Side-chain replacements in a nanobody designed against TatC

The target is the preprotein translocase subunit TatC from Alphaproteobacteria, possibly a single domain of it: MKAERIDEASLRQLVESFYASVRADDRLGPIFNDAVDDWPAHIDRLVDFWSSVMLSSGRYKGQPVPVHMAHRDRITPDLFDHWLNLWSQTTDAVMVPAAAAALQDKAQRIAESLQLALFFRLGAPPVAGA

The starting binder is a nanobody (VHH), numbered sequentially along its chain, as is the target: QVQLQESGGGLVQSGGSLRLSCAASRNMYNLLAAGWYRQAPGNQRELVASIKMLGRTDYVDSVKGRFTISRDIAENTVYLQMNSLNPEDTAVYYCKGAWWNYNGHDYYWGKGTQVTVSS

Modelled complex:
């Protein structure tokens, strides 16, 4: 039964299901399984992160990128697209459409910020209307 | 909202040095990336140097070896050390930063500082 709203319980279910898929994935699995020593603790931190960004819980107070990305130094821009596809598949499976769309939009924004912090020089001047 | 204020520009002879400062009104812990851009008359604003959250820097070829971007987290300031300046470096220099906002990131620009290199 899909979760009808974004709350602490549904976010934990989502994070657990998503990272089960990540760990089993041929491309992402080796990277994450090599980088993460303690999966239960890692899942707890990810739930804290998602609770903070979706529910304003305040449980995640660290910097947005460096701690998490220290374990993902092999991640490339095309793997971010793959990561987002798995996130979309998992959110569609776990959440009703409105909740899934909100989580997908947020993940897209977070992925853009992570890629900015890791890979990209600041780009061309802002387009008109920005 | 973040305000960025550039300083350190001015007139310098060819071969000289200047250090530009970009003071931010917000702490650097959430700074994802920062950069210096320049705009000469009749040209588009172009990226000169950038520094990312984990410290990696990038430069356009024309300034490599002469310019160094850095940041001071305690002073909330990004710097551009410019050595061996030549008249082609004459431009208005702008600071740009991207700050994490827990919903993605926002970009902010400074108002610019003039650098003029005389022959």
């Amino acid at each position: 039964m899909k979760a009808e709203r974004i709350d602490e319980a549904s976010l934990r279910q989502l994070v657990e299901s998503f990272y089960a898929s990540v760990r089993a994935d041929d491309r992402l699995g080796p990277i994450f399984n090599d980088a993460v020593d303690d999966w239960p603790a890692h899942i707890d931190r990810l739930v804290d992160f998602w609770s903070s960004v979706m529910l304003s819980s305040g449980r995640y107070k660290g910097q947005p990128v460096p701690v998490h990305m220290a374990h993902r130094d092999r991640i490339t821009p095309d793997l971010f697209d793959h990561w987002l596809n798995l996130w979309s598949q998992t959110t569609d499976a776990v959440m009703v459409p409105a909740a899934a769309a909100a989580l997908q939009d947020k993940a897209q924004r977070i992925a853009e910020s992570l890629q900015l912090a890791l890979f990209f020089r600041l780009g061309a001047p802002p387009v008109a209307g920005a | 909202q973040v305000q960025l204020q550039e300083s350190g520009g001015g007139l310098v002879q060819s071969g000289g040095s200047l250090r530009l400062s970009c003071a931010a009104s917000r702490n650097m812990y959430n700074l994802l990336a920062a950069g210096w851009y320049r705009q000469a008359p009749g040209n588009q604003r172009e990226l000169v140097a950038s520094i990312k959250m984990l410290g990696r820097t990038d430069y356009v070829d024309s300034v490599k070896g002469r310019f160094t971007i850095s940041r001071d987290i305690a002073e909330n300031t990004v710097y551009l050390q410019m050595n061996s300046l030549n008249p082609e470096d004459t431009a208005v220099y702008y600071c740009k930063g991207a700050w994490w906002n827990y919903n993605g990131h926002d970009y902010y620009w400074g108002k610019g500082t003039q650098v003029t290199v005389s022959s």

All structures here are computed models, and all binding outcomes are predictions drawn from them, not measurements.

The first candidate, Tyr29Trp in CDR1, is predicted to bind about as well as its parent, the starting design. Like tyrosine, tryptophan lies against target Gln63 and forms a hydrogen bond to it through the backbone. The larger ring finds no new partner, and binder Lys96 and Tyr107 lose touch with target Leu122. The parent is retained.

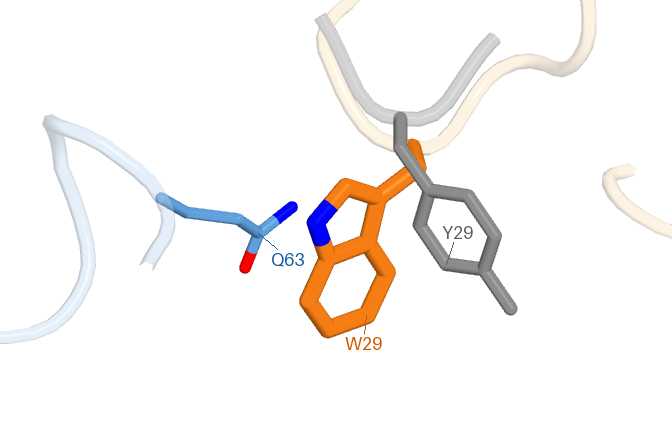
Tyr29Trp beside target Gln63, with the old side chain in gray, the new one in orange and target residues in blue. Only one of the repeated predictions is pictured each time, with dashes for its possible hydrogen bonds; the discussion ignores those that don't recur across predictions.

With Ala33Arg, also in CDR1, computed binding goes down sharply. The parent's alanine faces target Leu116 and Leu122, whereas the candidate cannot be placed reliably on the target. A long, charged side chain probably suits this nonpolar patch poorly, since burying a charge without a partner is costly.

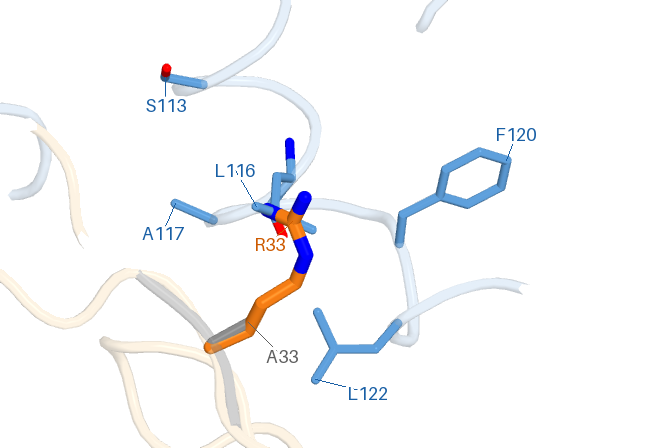
Ala33Arg, laid onto the parent's pose, near target Leu116, Phe120 and Leu122.

Tyr29Phe is predicted to bind better. Phenylalanine keeps both the side-chain contact and the backbone hydrogen bond with target Gln63, and it also rests against Gly62 in the same loop. Elsewhere, binder Tyr107 gains contact with target Leu116. The tyrosine hydroxyl appears dispensable, and a plain ring may settle more closely against the loop. This candidate becomes the parent.

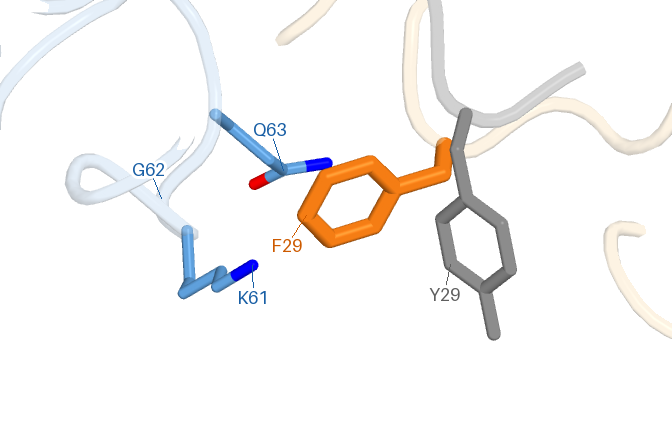
Tyr29Phe beside target Lys61, Gly62 and Gln63.

Lys52Tyr + Lys96Gln + Tyr107His is far inferior by the score. In the parent, Lys52 of CDR2 touches target Ala117 and Phe120, while in CDR3 Lys96 touches Leu122 and Tyr107 touches Leu116 and Leu122. All the replacements therefore disturb one hydrophobic region, but the model gives no dependable arrangement, and the loss cannot be assigned to any one of them.

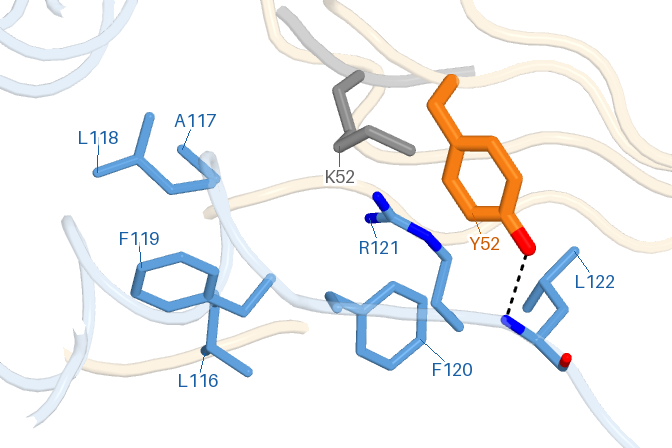
Lys52Tyr near the target stretch from Leu116 to Leu122.

Computed binding goes down with Ala33Ile. Alanine only grazes target Leu116 and Leu122, whereas isoleucine makes firm contact with Leu116 and Phe120, and binder Asp58 gains a salt bridge to target Arg121. However, binder Phe29 loses its contact with target Gly62 and its hydrogen bond to Gln63, and binder Leu32 leaves target Ala117. In this parent, the added bulk may improve the local fit at the expense of the rest of CDR1.

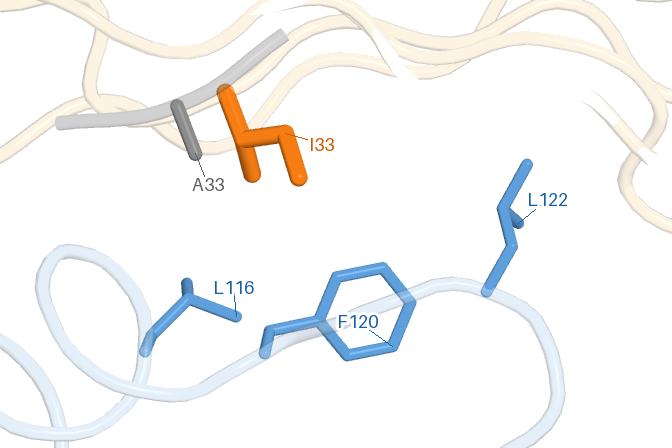
Ala33Ile among target Leu116, Phe120 and Leu122.

The CDR3 replacement Asn103Asp is predicted to bind much worse. Asparagine forms hydrogen bonds to Lys106 and Arg109 on a target helix. Aspartate turns these into salt bridges and adds a backbone hydrogen bond to Arg109, while binder Tyr107 loses contact with target Leu116. The charges look well matched, and the contacts do not explain so large a decline.

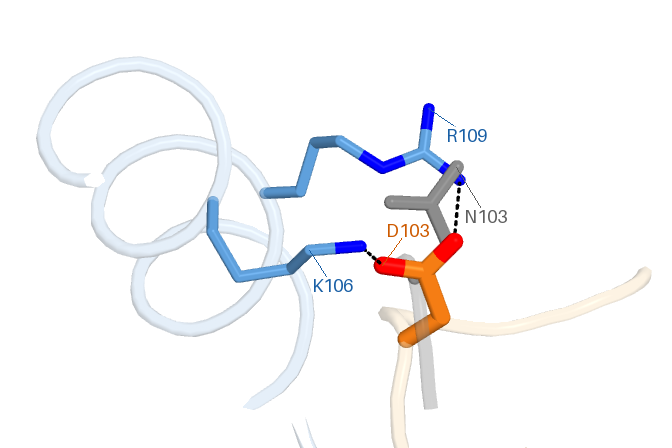
Asn103Asp facing target Lys106 and Arg109.

Met53Phe, in CDR2, is inferior by the score. Phenylalanine preserves methionine's contacts with target Gln63, Pro64 and Val65 and reaches Ala117, with which it also shares a hydrogen bond between backbones. Binder Leu54 gains target Ala70, but binder Lys52 loses Ala117. The rigid ring may crowd its neighbors, although the contacts alone would not suggest a loss.

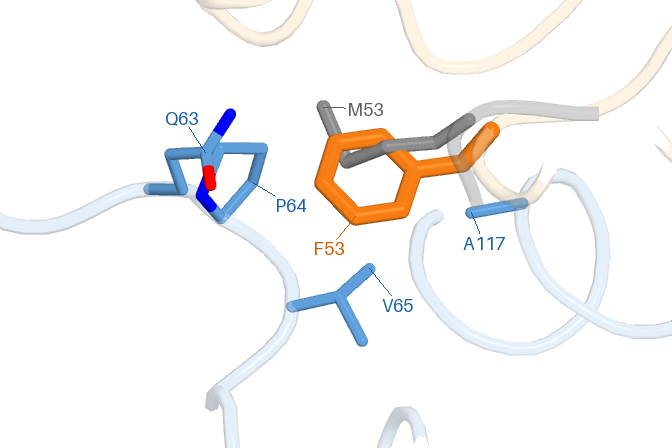
Met53Phe near target Gln63, Pro64, Val65 and Ala117.

Arg56Glu reverses a charge in CDR2, and computed binding goes down steeply. Arginine has no lasting target contact in this parent, while glutamate forms a salt bridge with target Arg72. Other contacts rearrange: binder Lys52 trades target Ala117 for a hydrogen bond to the Leu118 backbone, and binder Phe29 loses its Gly62 contact and Gln63 hydrogen bond. The new ion pair may draw the nanobody into a less favorable position.

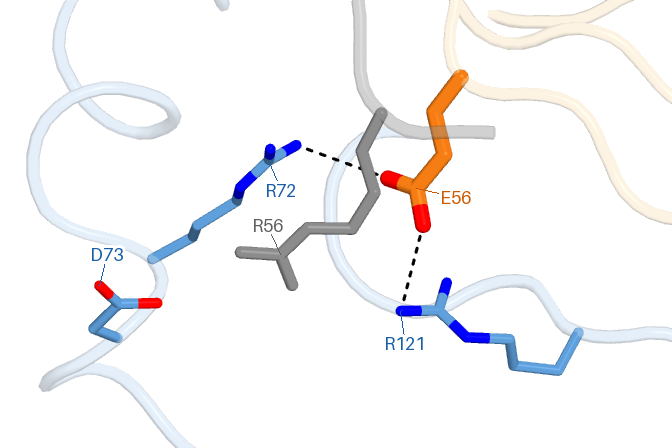
Arg56Glu near target Arg72, Asp73 and Arg121.

The candidate Leu32Asn + Arg56Gly + Gly104Glu is predicted to bind far worse, and its position on the target is uncertain. In the parent, Leu32 of CDR1 nestles among target Pro64, Ser113, Leu116 and Ala117, Arg56 has no steady partner, and Gly104 of CDR3 brushes target Arg109 and Ser113. A polar amide in leucine's largely nonpolar surroundings is a plausible liability, but the other replacements could also contribute.

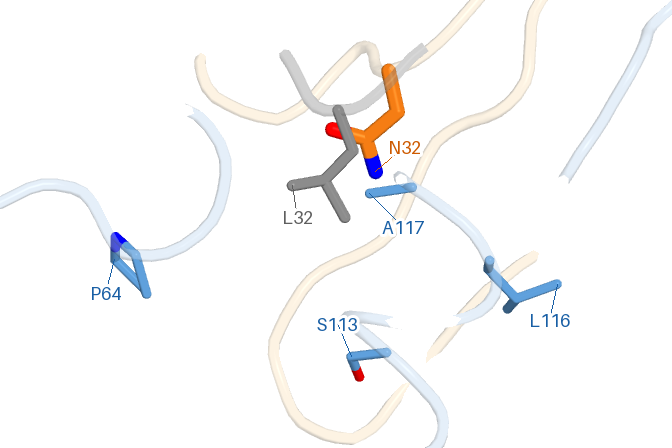
Leu32Asn among target Pro64, Ser113, Leu116 and Ala117.

Arg56Lys + Asn103Thr + Tyr107Gly brings a large drop in computed binding and yields no trustworthy complex. Lysine preserves the charge at 56, but threonine shortens the side chain that reaches target Lys106 and Arg109, and glycine removes the ring that covers target Leu116 and Leu122. Either loss could matter, and this candidate does not separate the effects.

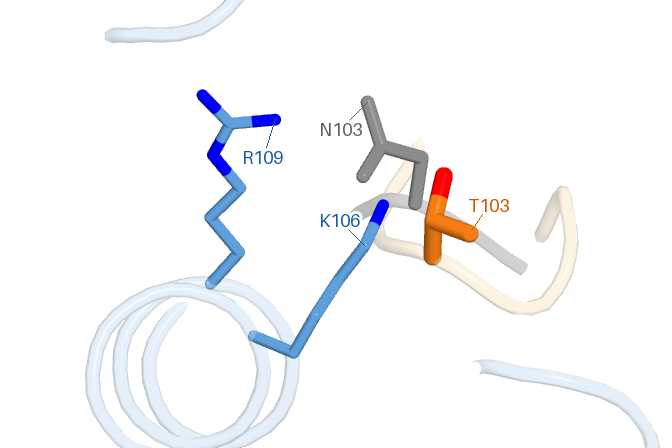
Asn103Thr near target Lys106 and Arg109.

By the score, Lys52Asn + Asn103Ala + His105Pro is greatly inferior. Asn52 forms a hydrogen bond to the backbone of target Ala117 but gives up lysine's contact with Phe120. Ala103 touches target Lys106 and bonds to Arg109 through its backbone, yet has no polar side chain to offer either. In CDR3, Pro105 meets target Arg109, Glu112 and Leu116 but loses histidine's hydrogen bonds to Ser113. These polar losses may be responsible, though no replacement is isolated.

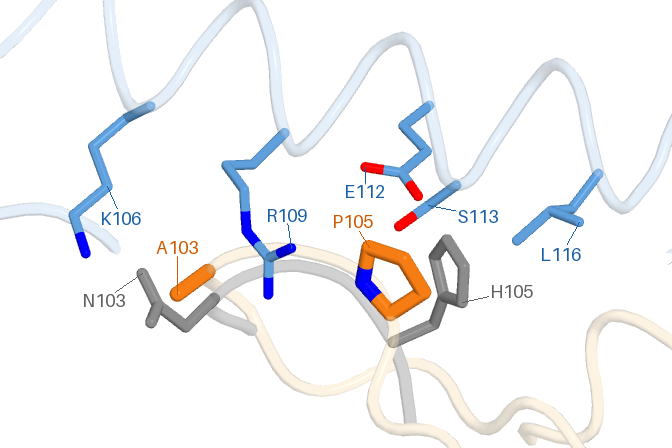
His105Pro + Asn103Ala along target Lys106, Arg109, Glu112, Ser113 and Leu116.

Phe29Ser is predicted to bind worse. Phenylalanine's contact with target Gly62 and its backbone hydrogen bond to Gln63 disappear, leaving serine only a faint touch on Gln63. Since tyrosine, tryptophan and phenylalanine all support that hydrogen bond, an aromatic side chain probably helps hold the binder's backbone against this loop.

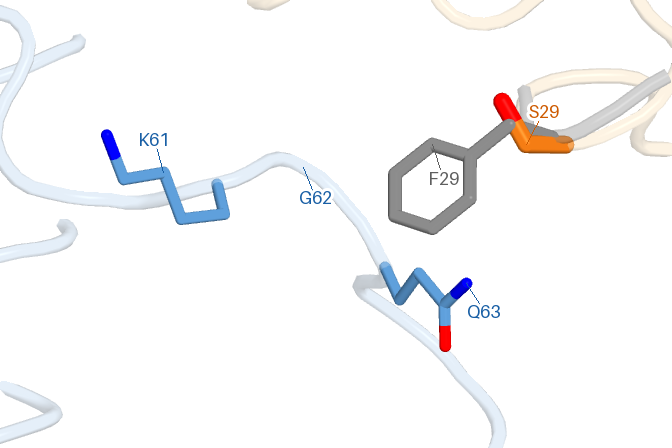
Phe29Ser beside target Lys61, Gly62 and Gln63.

For His105Arg, computed binding goes down by a wide margin. Histidine forms hydrogen bonds to target Ser113 through both side chain and backbone, and lies against Ser113 and Leu116. With arginine, the model finds no convincing fit. Because the proline-containing candidate also fares poorly, the site seems to favor a compact ring that can hydrogen-bond.

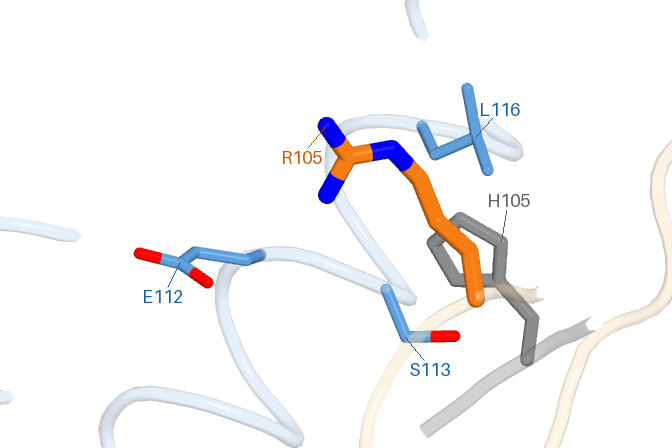
His105Arg near target Glu112, Ser113 and Leu116.

Ala33Ile + Lys52Asn + Asn103Asp is superior by the score. Ile33 contacts target Leu116, Phe120 and Leu122, where alanine made only light contact. Asn52 keeps lysine's contact with target Phe120 and forms a hydrogen bond to the Ala117 backbone. Asp103 makes salt bridges with target Lys106 and Arg109, and binder Asp58 now touches target Phe120. This candidate becomes the parent.

Ala33Ile and Asn103Asp are each unfavorable alone, and Lys52Asn has appeared only in combinations, so the gain belongs to the set. One possibility is that shortening residue 52 leaves room for isoleucine near target Phe120, sparing the Phe29 contacts that Ala33Ile alone disrupts.

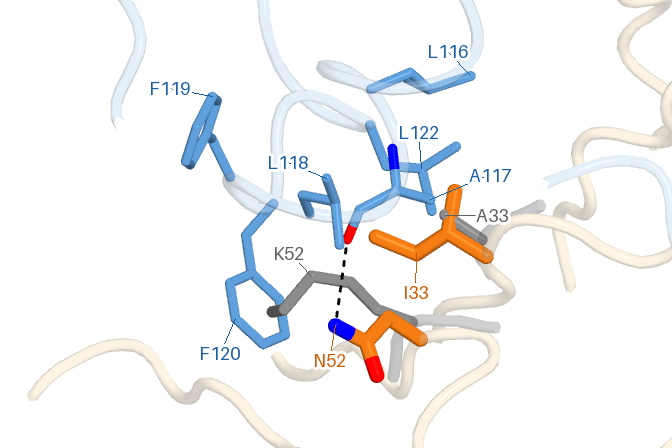
Lys52Asn + Ala33Ile beside target Leu116, Ala117, Phe120 and Leu122.

Gly35Arg, at the end of CDR1, is predicted to bind much worse. Glycine lies just within reach of target Leu122, whereas arginine only skims Leu116, and the nanobody shifts on the target. Binder Ile33 loses contact with Leu122, framework Tyr37 loses its hydrogen bond to the Leu122 backbone, and binder Phe29 leaves target Gly62. There is probably too little room here for a large, charged side chain.

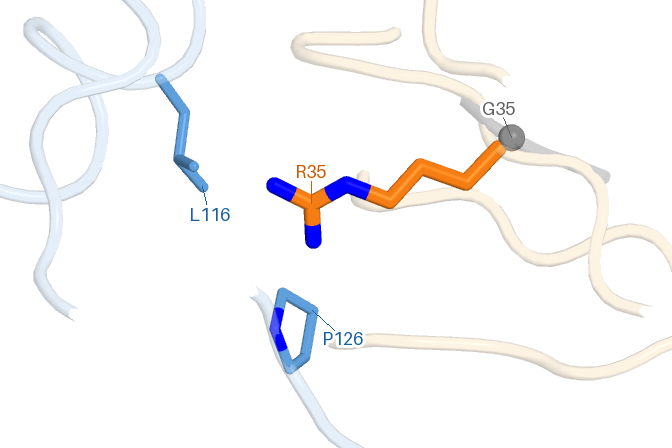
Gly35Arg near target Leu116 and Pro126, with the parent laid onto the new pose.

Arg56Glu, applied to the present parent, is far inferior by the score. Here arginine rests against target Phe120, and glutamate exchanges that contact for a salt bridge with target Arg72. Binder Phe29 again loses target Gly62, and binder Lys96 loses its hydrogen bond to the backbone of target Leu122. In both parents, the salt bridge appears not to repay the accompanying disruption.

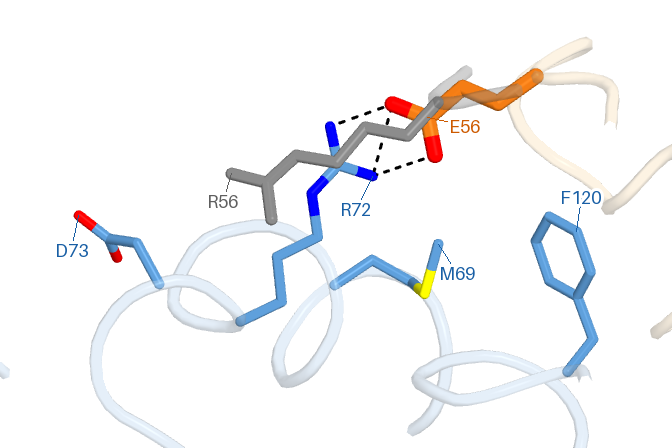
Arg56Glu near target Met69, Arg72, Asp73 and Phe120.

With Asp58Glu in CDR2, computed binding goes down markedly. Aspartate sits against target Phe120, but the longer glutamate hardly reaches it. Despite some new contacts elsewhere, binder Phe29 loses target Gly62, binder Trp100 loses target Phe49, and the Lys96 hydrogen bond to target Leu122 disappears. The charge is unchanged, so length or shape is the likelier cause.

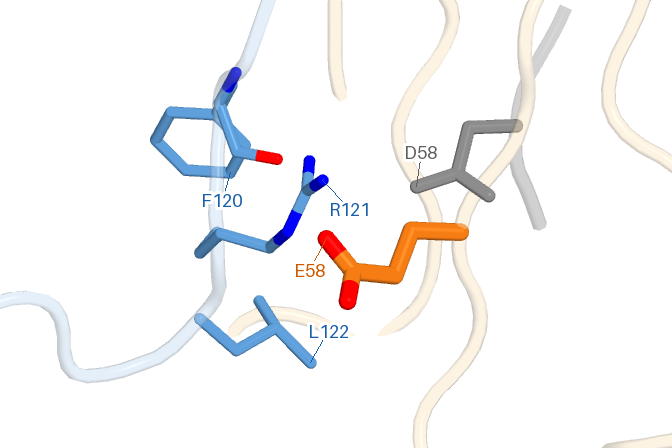
Asp58Glu near target Phe120, Arg121 and Leu122.

Met53Ser is predicted to bind better. Methionine contacts target Val65 and Ala117, whereas serine only brushes Gln63 and Val65, and the neighboring binder Leu54 now settles against Val65. Together with the decline for phenylalanine in an earlier parent, this suggests that less bulk at 53 lets CDR2 fit more comfortably. The replacement is kept.

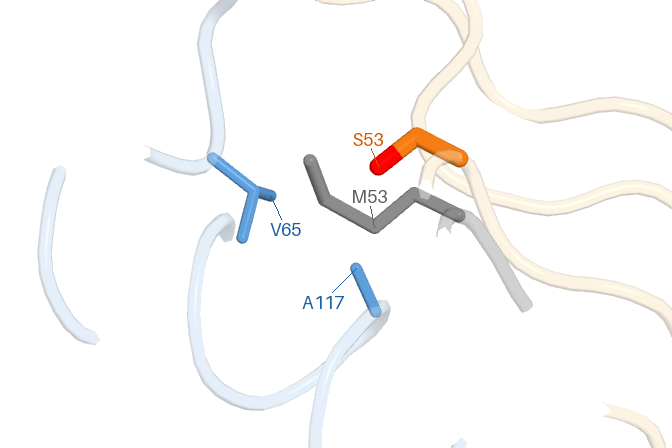
Met53Ser near target Val65 and Ala117.

The best design overall carries Tyr29Phe + Ala33Ile + Lys52Asn + Met53Ser + Asn103Asp. It is predicted to bind far better than the starting nanobody, and its interface is modeled with confidence.

Its sequence is: QVQLQESGGGLVQSGGSLRLSCAASRNMFNLLIAGWYRQAPGNQRELVASINSLGRTDYVDSVKGRFTISRDIAENTVYLQMNSLNPEDTAVYYCKGAWWNYDGHDYYWGKGTQVTVSS

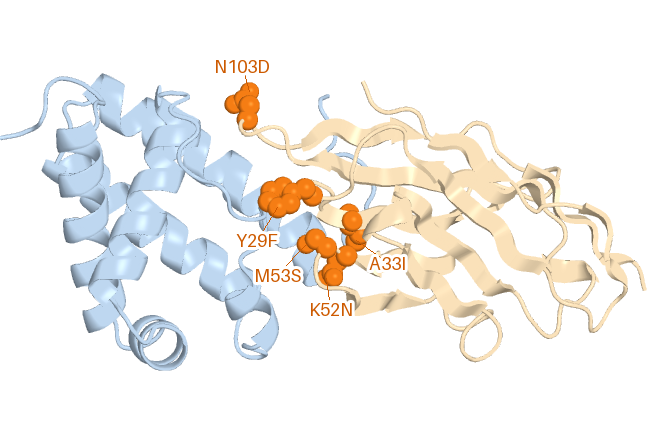
The final complex, with the target in pale blue, the binder in pale orange and side chains that differ from the start as orange spheres.

The predictions favor a binder that covers the target's hydrophobic Leu116, Phe120 and Leu122 with nonpolar surface, supplied here chiefly by Ile33 and Tyr107. Around that patch, binder Tyr37 and Lys96 form hydrogen bonds to the target's Leu122 backbone, and Asn52 to its Ala117 backbone, while Arg56 and the short Asp58 flank Phe120. The target loop from Lys61 to Val65 is best served by phenylalanine at binder position 29 and a small residue at 53 next to Leu54. Binder Leu32 and Trp100 span from target Pro64 to Ser113, and His105 provides the hydrogen bond to Ser113. Aspartate at 103 complements target Lys106 and Arg109, but it and Ile33 are favored only when introduced together with Asn52.

The predictions disfavor arginine at binder positions 33, 35 and 105, glutamate at 56 and 58, serine at 29 and phenylalanine at 53. A new salt bridge or extra contact is no guarantee of better computed binding, particularly when the binder loosens its hold on target Gly62, Gln63 or Leu122.